# Reading the interface between a minibinder and a Marinomonas response regulator domain

The binder covers a mostly helical surface of a response regulatory domain-containing protein from Marinomonas, where exposed hydrophobic side chains are bordered by polar residues and loops. All structures and binding changes here are a computer model's predictions rather than experimental observations.

Target sequence: MVLKEVDTKTDGKPVFKAKVLLAEDNLTNQIVARGLLNLYGVEVVVAENGQKAVEQAESTKFDLIFMDCQMPIMDGYEATRKIRQFTESQTAQDVPIVALSANEMTGDEDECFSAGMNDHIAKPVSQDKLTAILTKWLTSPVCL

Starting binder, 64 residues: SPYARRRVAQMGPPKARRARRELRMLRRRYRRLMAEAPESFFADIREWFRRAKVEIVETIAEAQ

Computed backbone of the complex, before any changes:
Amino acid sequence: MVLKEVDTKTDGKPVFKAKVLLAEDNLTNQIVARGLLNLYGVEVVVAENGQKAVEQAESTKFDLIFMDCQMPIMDGYEATRKIRQFTESQTAQDVPIVALSANEMTGDEDECFSAGMNDHIAKPVSQDKLTAILTKWLTSPVCL
Amino acid sequence: SPYARRRVAQMGPPKARRARRELRMLRRRYRRLMAEAPESFFADIREWFRRAKVEIVETIAEAQ
Repeated sequence: MVLKEVDTKTDGKPVFKAKVLLAEDNLTNQIVARGLLNLYGVEVVVAENGQKAVEQAESTKFDLIFMDCQMPIMDGYEATRKIRQFTESQTAQDVPIVALSANEMTGDEDECFSAGMNDHIAKPVSQDKLTAILTKWLTSPVCL
Repeated sequence: SPYARRRVAQMGPPKARRARRELRMLRRRYRRLMAEAPESFFADIREWFRRAKVEIVETIAEAQ
């Protein structure tokens, strides 16, 4: 069992010791999301499309994946299906995958979960959305 | 940022157009982040914004 420690900086902000894959094709969206995650101490690797996200997850261990639903070459749904089929990969087959959707559409939830995603947030990402997601999926007891 | 503005001015037209578009998107995101985040994050978000502008222009300037 792998545990993730959550620390609080002196100013009360949470700190997460985790490595996260961000699959996002837009440069500004990459910089925004990575910058916010870095404020929480999260190490971020960016993949610019679904195929690169699969390749990165196969060769590097990630604790959480943010997966944009719409990307060129391979979209986030197909990338998720491939990750859920891993057998000999650095990233666990059951890694938490959080969808990044362009709109708050109720119909998209079914497609996300059918592909194997665990959660979703609407773009643009914000500090409170990221805090909630990181707390939900990365929080582990420190005292075992 | 004077540096980011000069860097964009030195780009060819396709790169400069892309850089201006990405910087406009970044500024909109910055405004939204500042409007929604707790005050304890303001200094960090301002510092991030300064560095993000530089990162955008350098990435685009070096792209092929």

The binder's helices 2 and 3 face the target's helical stretch from L27 to Y40, with K13 and the P124–Q127 region nearby. Each round makes substitutions in the working design, the best binder so far, and is compared with it.

## Round 1

Q: What do E22→Q in helix 2, and F41→I and A52→S in helix 3, do together?

A: The variant comes out far behind in the prediction and cannot be placed reliably. E22 hydrogen-bonds to the target's T28, F41 rests against its K13, L39, Y40 and Q127, and A52 grazes its I31. Losing the charge or the broad ring could matter, but neither is tested alone.

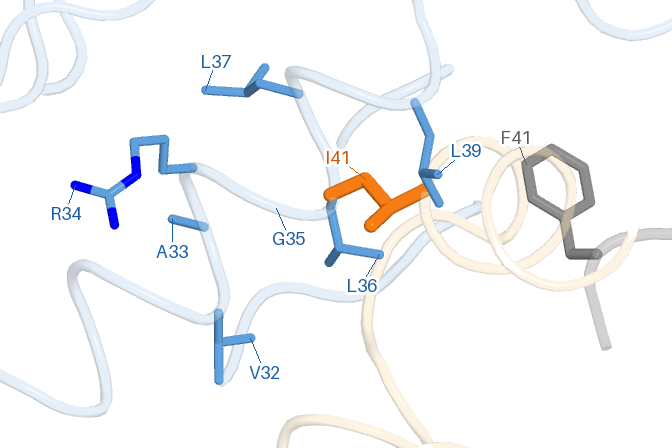
F41→I overlaid on the earlier pose near target V32, G35, L36 and L39, with the old side chain gray, the new one orange and target residues blue. The close-ups each come from a single predicted structure, whose polar contacts are dashed; some don't hold up in repeat predictions, and the text doesn't count them.

## Round 2

Q: How does the binder fare with F41→V and D44→Q?

A: Predicted affinity is far lower, and the binding position is uncertain. Valine has less reach than phenylalanine, and neutral glutamine cannot replace D44's salt bridge to the target's K13. Either may contribute.

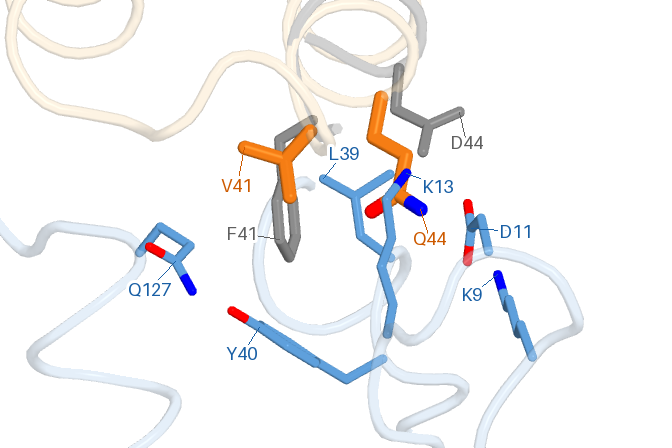
F41→V and D44→Q overlaid on the earlier pose near target K13, L39, Y40 and Q127.

## Round 3

Q: What follows from R32→E in helix 2?

A: The binder is predicted to bind much more weakly. Arginine lies against the target's P124, whereas glutamate finds no lasting partner, and the binder's W48 also loses its packing with target I31. The shorter chain or reversed charge may unsettle the fit.

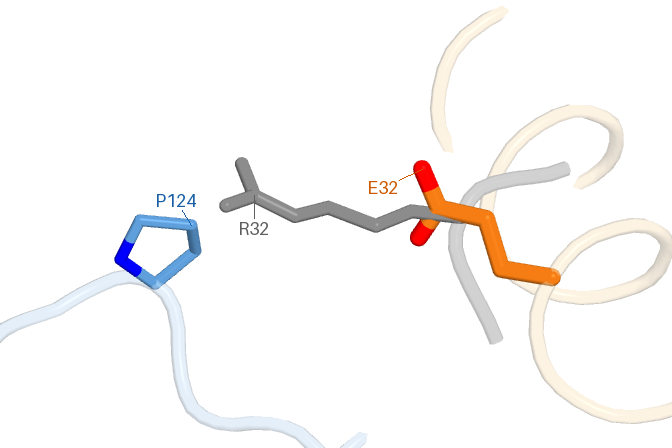
R32→E beside target P124.

## Round 4

Q: What happens with F41→W and I45→L?

A: The pair comes out ahead in the prediction and becomes the working design. Tryptophan keeps phenylalanine's target partners, K13, L39, Y40 and Q127, while L45 brushes the target's L36 and L39, where isoleucine made no lasting contact. Fuller hydrophobic coverage may outweigh W48 losing its packing and backbone hydrogen bond with target I31, though neither substitution is isolated.

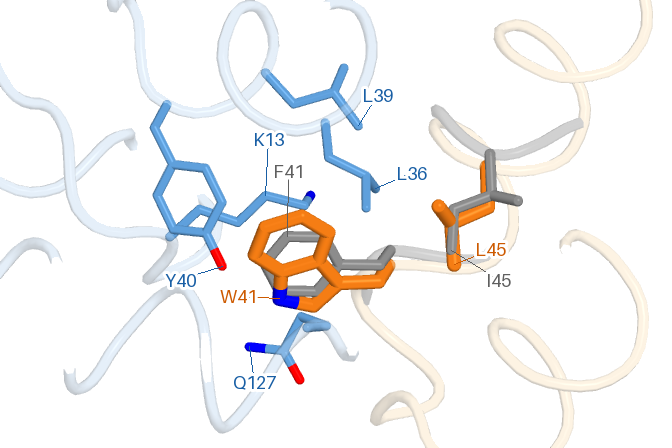
F41→W and I45→L beside target K13, L36, L39, Y40 and Q127.

## Round 5

Q: What is the effect of S40→Q with D44→V?

A: Much weaker binding is predicted, with no dependable placement. S40 has a backbone hydrogen bond to the target's K13, and D44 pairs with that lysine's charge. Both substitutions alter this polar edge, so their effects cannot be separated.

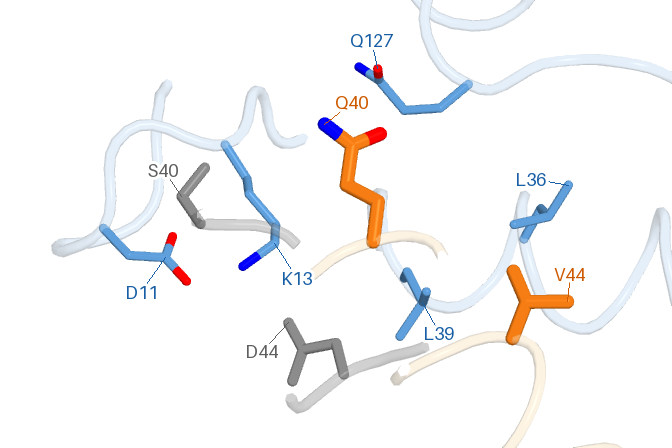
S40→Q and D44→V overlaid on the earlier pose near target D11, K13 and L39.

## Round 6

Q: How does P14→R, early in helix 2, affect the design?

A: Predicted affinity is about the same, so the working design stays. Neither residue makes lasting contact with the target, which probably explains the indifference.

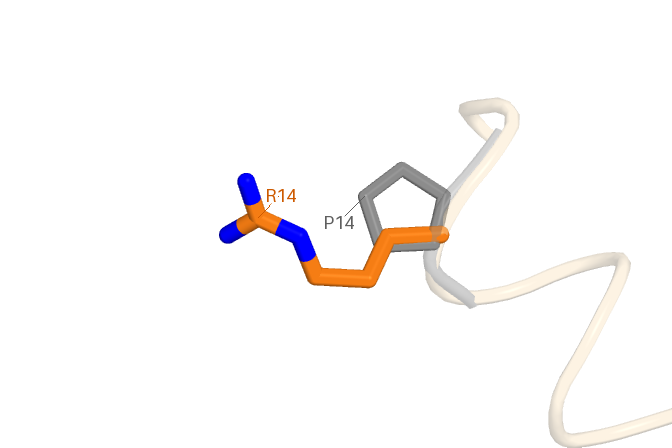
P14→R, with the old binder overlaid on the new pose and no target residue near enough to draw.

## Round 7

Q: What do W41→H, A52→W and I56→Y do in helix 3?

A: The variant falls far behind in the prediction, and its position is unresolved. Histidine is smaller and more polar than W41. A52 and I56 both lie by the target's I31, where bulky rings might crowd the interface, but no single cause is established.

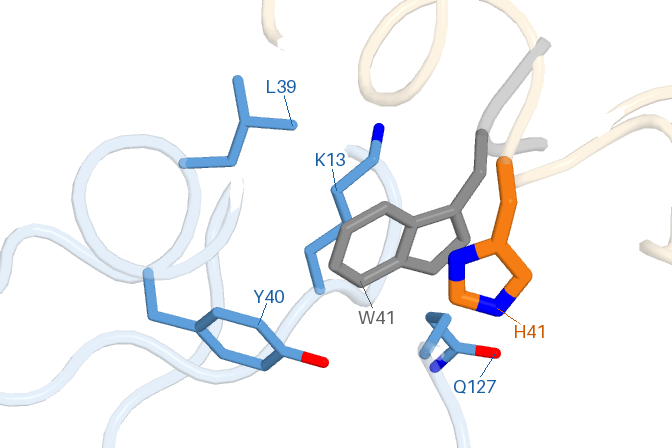
W41→H overlaid on the earlier pose near target K13, L39, Y40 and Q127.

## Round 8

Q: What does W41→L do by itself?

A: It is predicted to bind more tightly and is carried forward. Of tryptophan's target partners, leucine keeps only K13. The binder's R32 leaves target P124 and S40 loses its backbone hydrogen bond, while W48 regains packing with target I31. These contacts do not readily explain the gain.

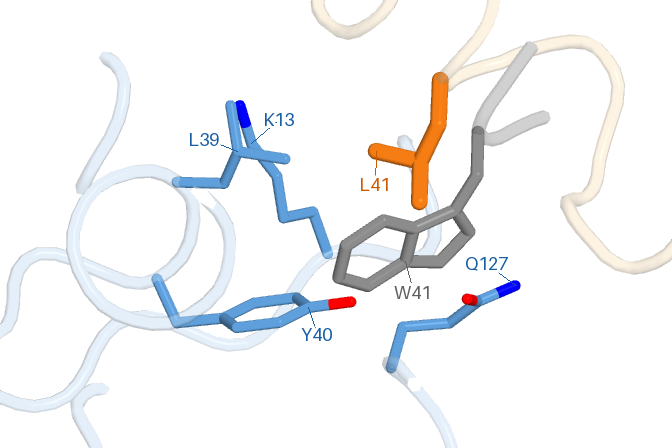
W41→L beside target K13, L39, Y40 and Q127.

## Round 9

Q: How do M25→Q, S40→E and L41→W fare together?

A: Predicted affinity is lower, so L41 stays. W41 recovers its broad contact, E40's backbone bonds to the target's K13, and D44 gains a salt bridge to target K9. However, Q25 only skims the target's T28, which also loses L26's packing and a backbone hydrogen bond from E22. Gains at one end may come at the other's expense.

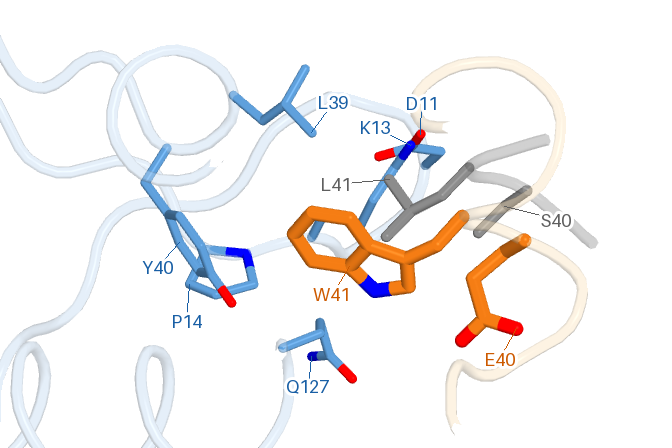
S40→E and L41→W beside target K13, L39, Y40 and Q127.

## Round 10

Q: What does M25→Q do by itself?

A: It comes out roughly level in the prediction and is not kept. Glutamine, similar to methionine in length, also rests on the target's T28. This substitution alone therefore does not account for round 9.

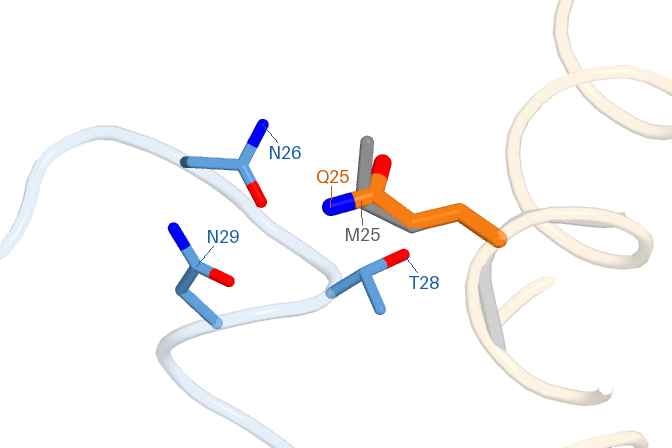
M25→Q beside target N26, T28 and N29.

## Round 11

Q: What happens when M25→Q is paired with I56→L?

A: The binder is predicted to bind far more weakly. Q25 now only grazes the target's N26 and T28, while leucine meets target I31 as isoleucine does. Round 10 points suspicion at I56→L or the combination. Side-chain branching may matter, but the contacts reveal little.

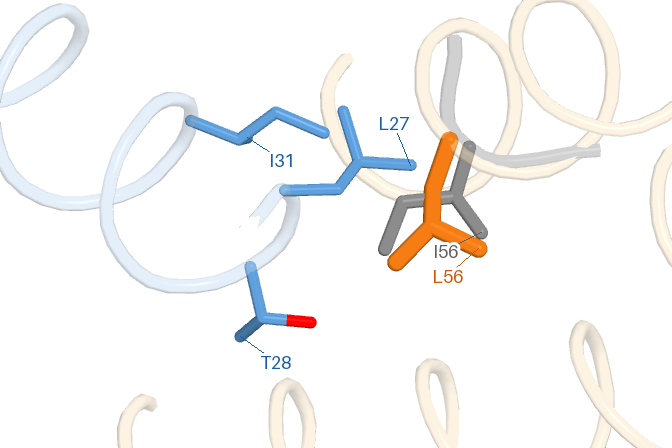
I56→L beside target L27, T28 and I31.

## Round 12

Q: What follows from S40→T in helix 3?

A: Predicted affinity is much lower, and the model cannot settle on a placement. S40 has no lasting target contact in the working design, so contacts give no explanation. Threonine's branching might disturb the local helix.

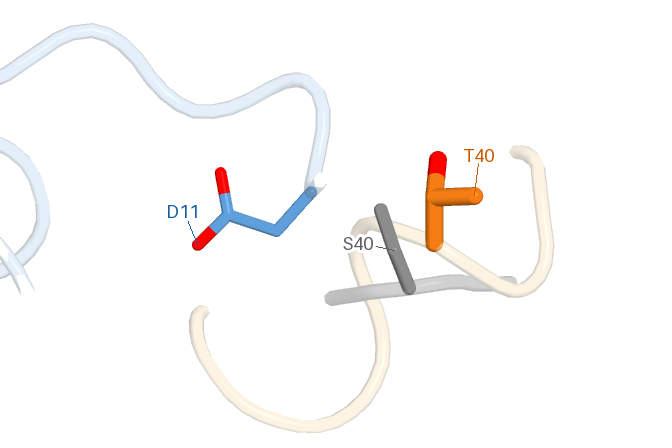
S40→T overlaid on the earlier pose near target D11.

## Round 13

Q: How does the binder fare with L33→Y in helix 2?

A: It comes out far behind in the prediction, with an uncertain position. L33 makes a hydrophobic contact with the target's L36, and a larger, rigid ring may fit that space poorly.

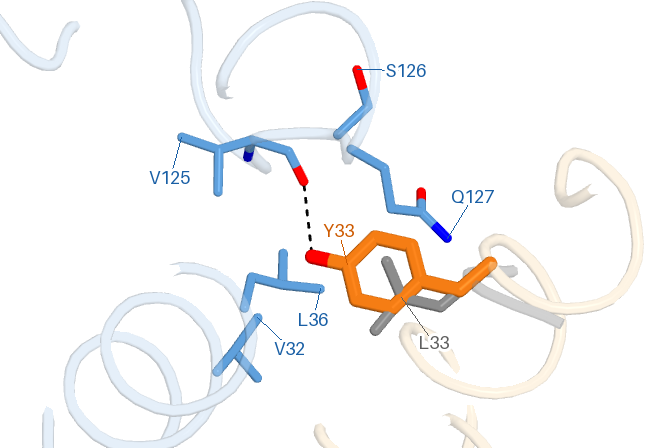
L33→Y beside target V32, L36, V125, S126 and Q127.

## Round 14

Q: What do S40→E, L41→W and W48→L do together?

A: Tighter binding is predicted, and all three enter the working design. Where W48 covers the target's I31, V32 and G35, leucine sits against G35, L36 and L39. E40's backbone bonds to target K13, and W41 again reaches L39, Y40 and Q127. In helix 2, E22 gains a hydrogen bond to target T28's backbone, M25 reaches target N26, and R32 returns to target P124.

Round 9 also has E40 and W41, so the smaller L48 may help both ends of the interface seat together. It is never tested alone, however.

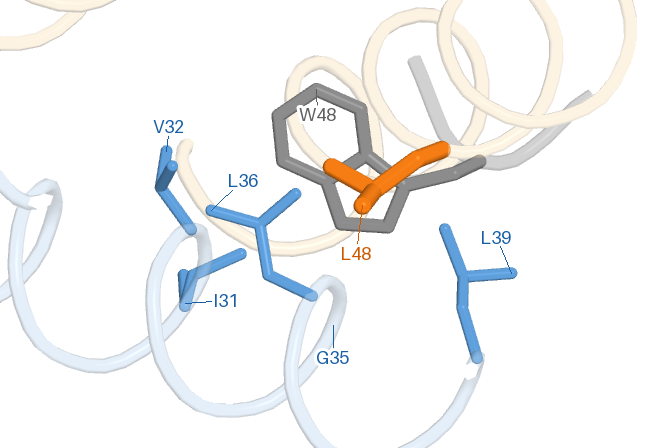
W48→L beside target I31, V32, G35, L36 and L39.

## Round 15

Q: What is the effect of T59→M, late in helix 3?

A: Predicted affinity is essentially unchanged, and T59 stays. Both side chains lean on the target's L27, so extra hydrophobic length seems to add little.

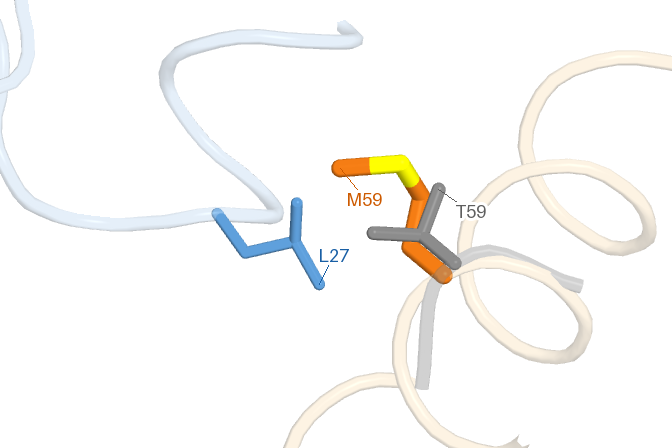
T59→M beside target L27.

## Round 16

Q: What happens with R29→T and D44→V?

A: The pair comes out about even in the prediction and is not adopted. Threonine gives up R29's hydrogen bond to the target's N29. Valine keeps contact with target L39 and loses the K13 salt bridge, but also removes a negative charge near target D11. Lost attraction and relieved repulsion may offset each other.

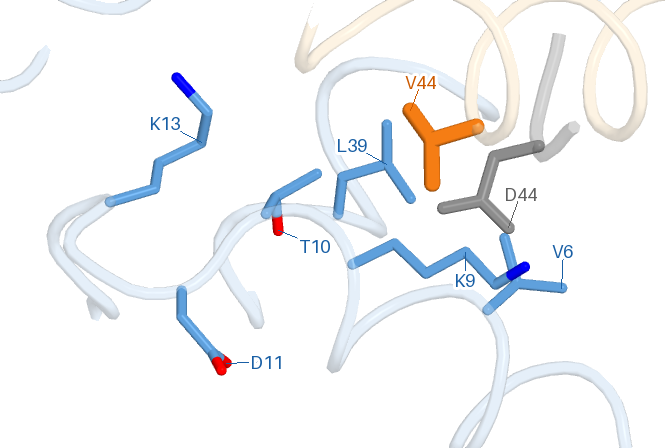
D44→V beside target D11, K13 and L39.

## Round 17

Q: How do M25→R, E40→S and W41→F affect the design?

A: Predicted affinity is far lower, with no trustworthy placement. Arginine brings a charge to where methionine meets the target's N26 and T28, while the other two restore starting residues near target K13. The cause is not isolated.

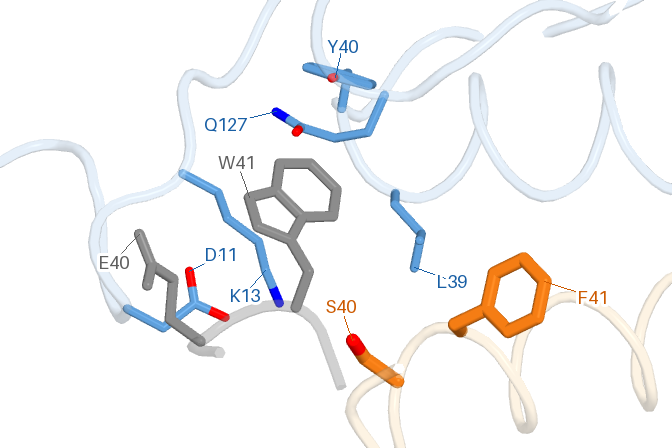
E40→S and W41→F overlaid on the earlier pose near target K13, L39, Y40 and Q127.

## Round 18

Q: What follows from L33→Y with W41→I?

A: The variant is predicted to bind much more weakly. Tyrosine keeps leucine's target partners, L36 and S126, adds V32 and hydrogen-bonds to V125's backbone. Isoleucine retains only target K13, and E40's backbone bond disappears. Round 13 suggests that tyrosine is a liability despite its added contacts.

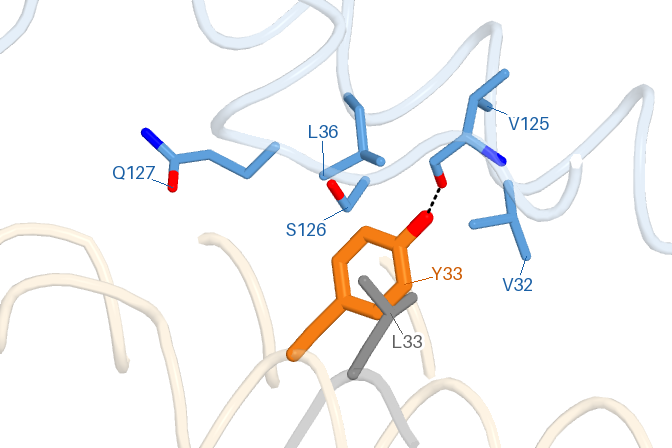
L33→Y beside target V32, L36, V125 and S126.

## Round 19

Q: What do L33→F, W41→Y and L48→F do together?

A: They come out far behind in the prediction. F33 adds contact with the target's V32, but Y41 keeps only K13, and F48 trades L36 and L39 for V32. The binder's F49 loses target V32, and R32 loses target P124. The new rings may compete for room, though their separate effects are unknown.

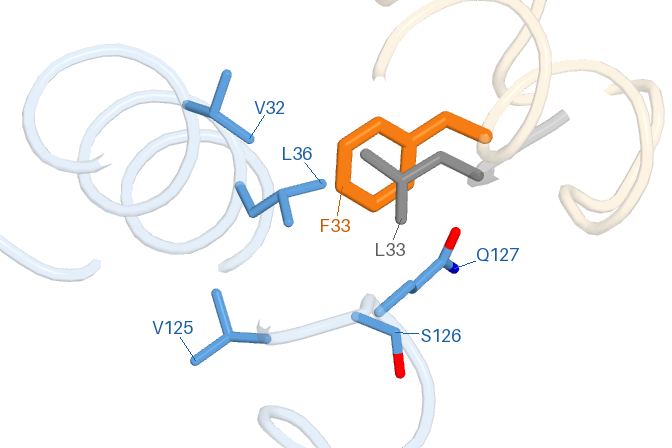
L33→F beside target V32, L36 and S126.

## What this target wants from a binder

The best design is that of round 14, carrying S40→E, F41→W, I45→L and W48→L. It has a confidently modelled interface and is predicted to bind far more tightly than the start.

Final sequence: SPYARRRVAQMGPPKARRARRELRMLRRRYRRLMAEAPEEWFADLRELFRRAKVEIVETIAEAQ

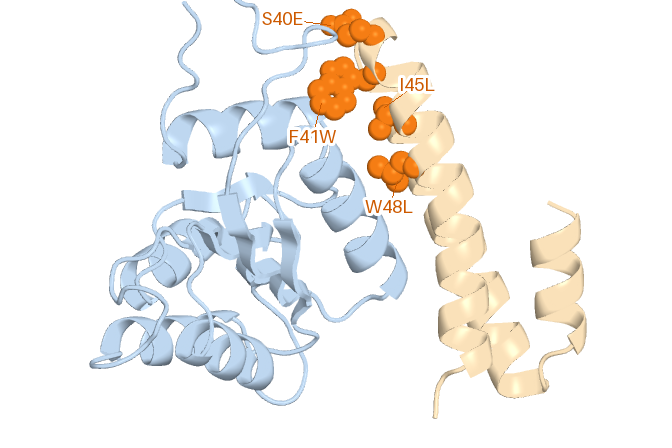
The final complex, with the target pale blue, the binder pale orange and side chains that differ from the start as orange spheres.

The predictions favor a hydrophobic center, with binder leucines at 33 and 48 against the target's L36. At 41, they favor tryptophan spanning target K13, L39, Y40 and Q127 when E40 and L48 accompany it, but leucine in the earlier design with S40 and W48.

Around this center, the favored design keeps E22 hydrogen-bonding to target T28, R32 against target P124, and E55 forming a salt bridge with target R34. F49, I56 and I60 cover the target's V32, T28 and L27, respectively. Binder positions 14, 25 and 59 tolerate the single substitutions tried, and 29 and 44 tolerate a joint change.

The predictions argue against glutamate at 32, tyrosine at 33 and threonine at 40. Less certainly, since these appear only in combinations, they disfavor isoleucine or valine at 41 and replacing I56. Overall, they favor side chains that fit together over those that simply add contacts.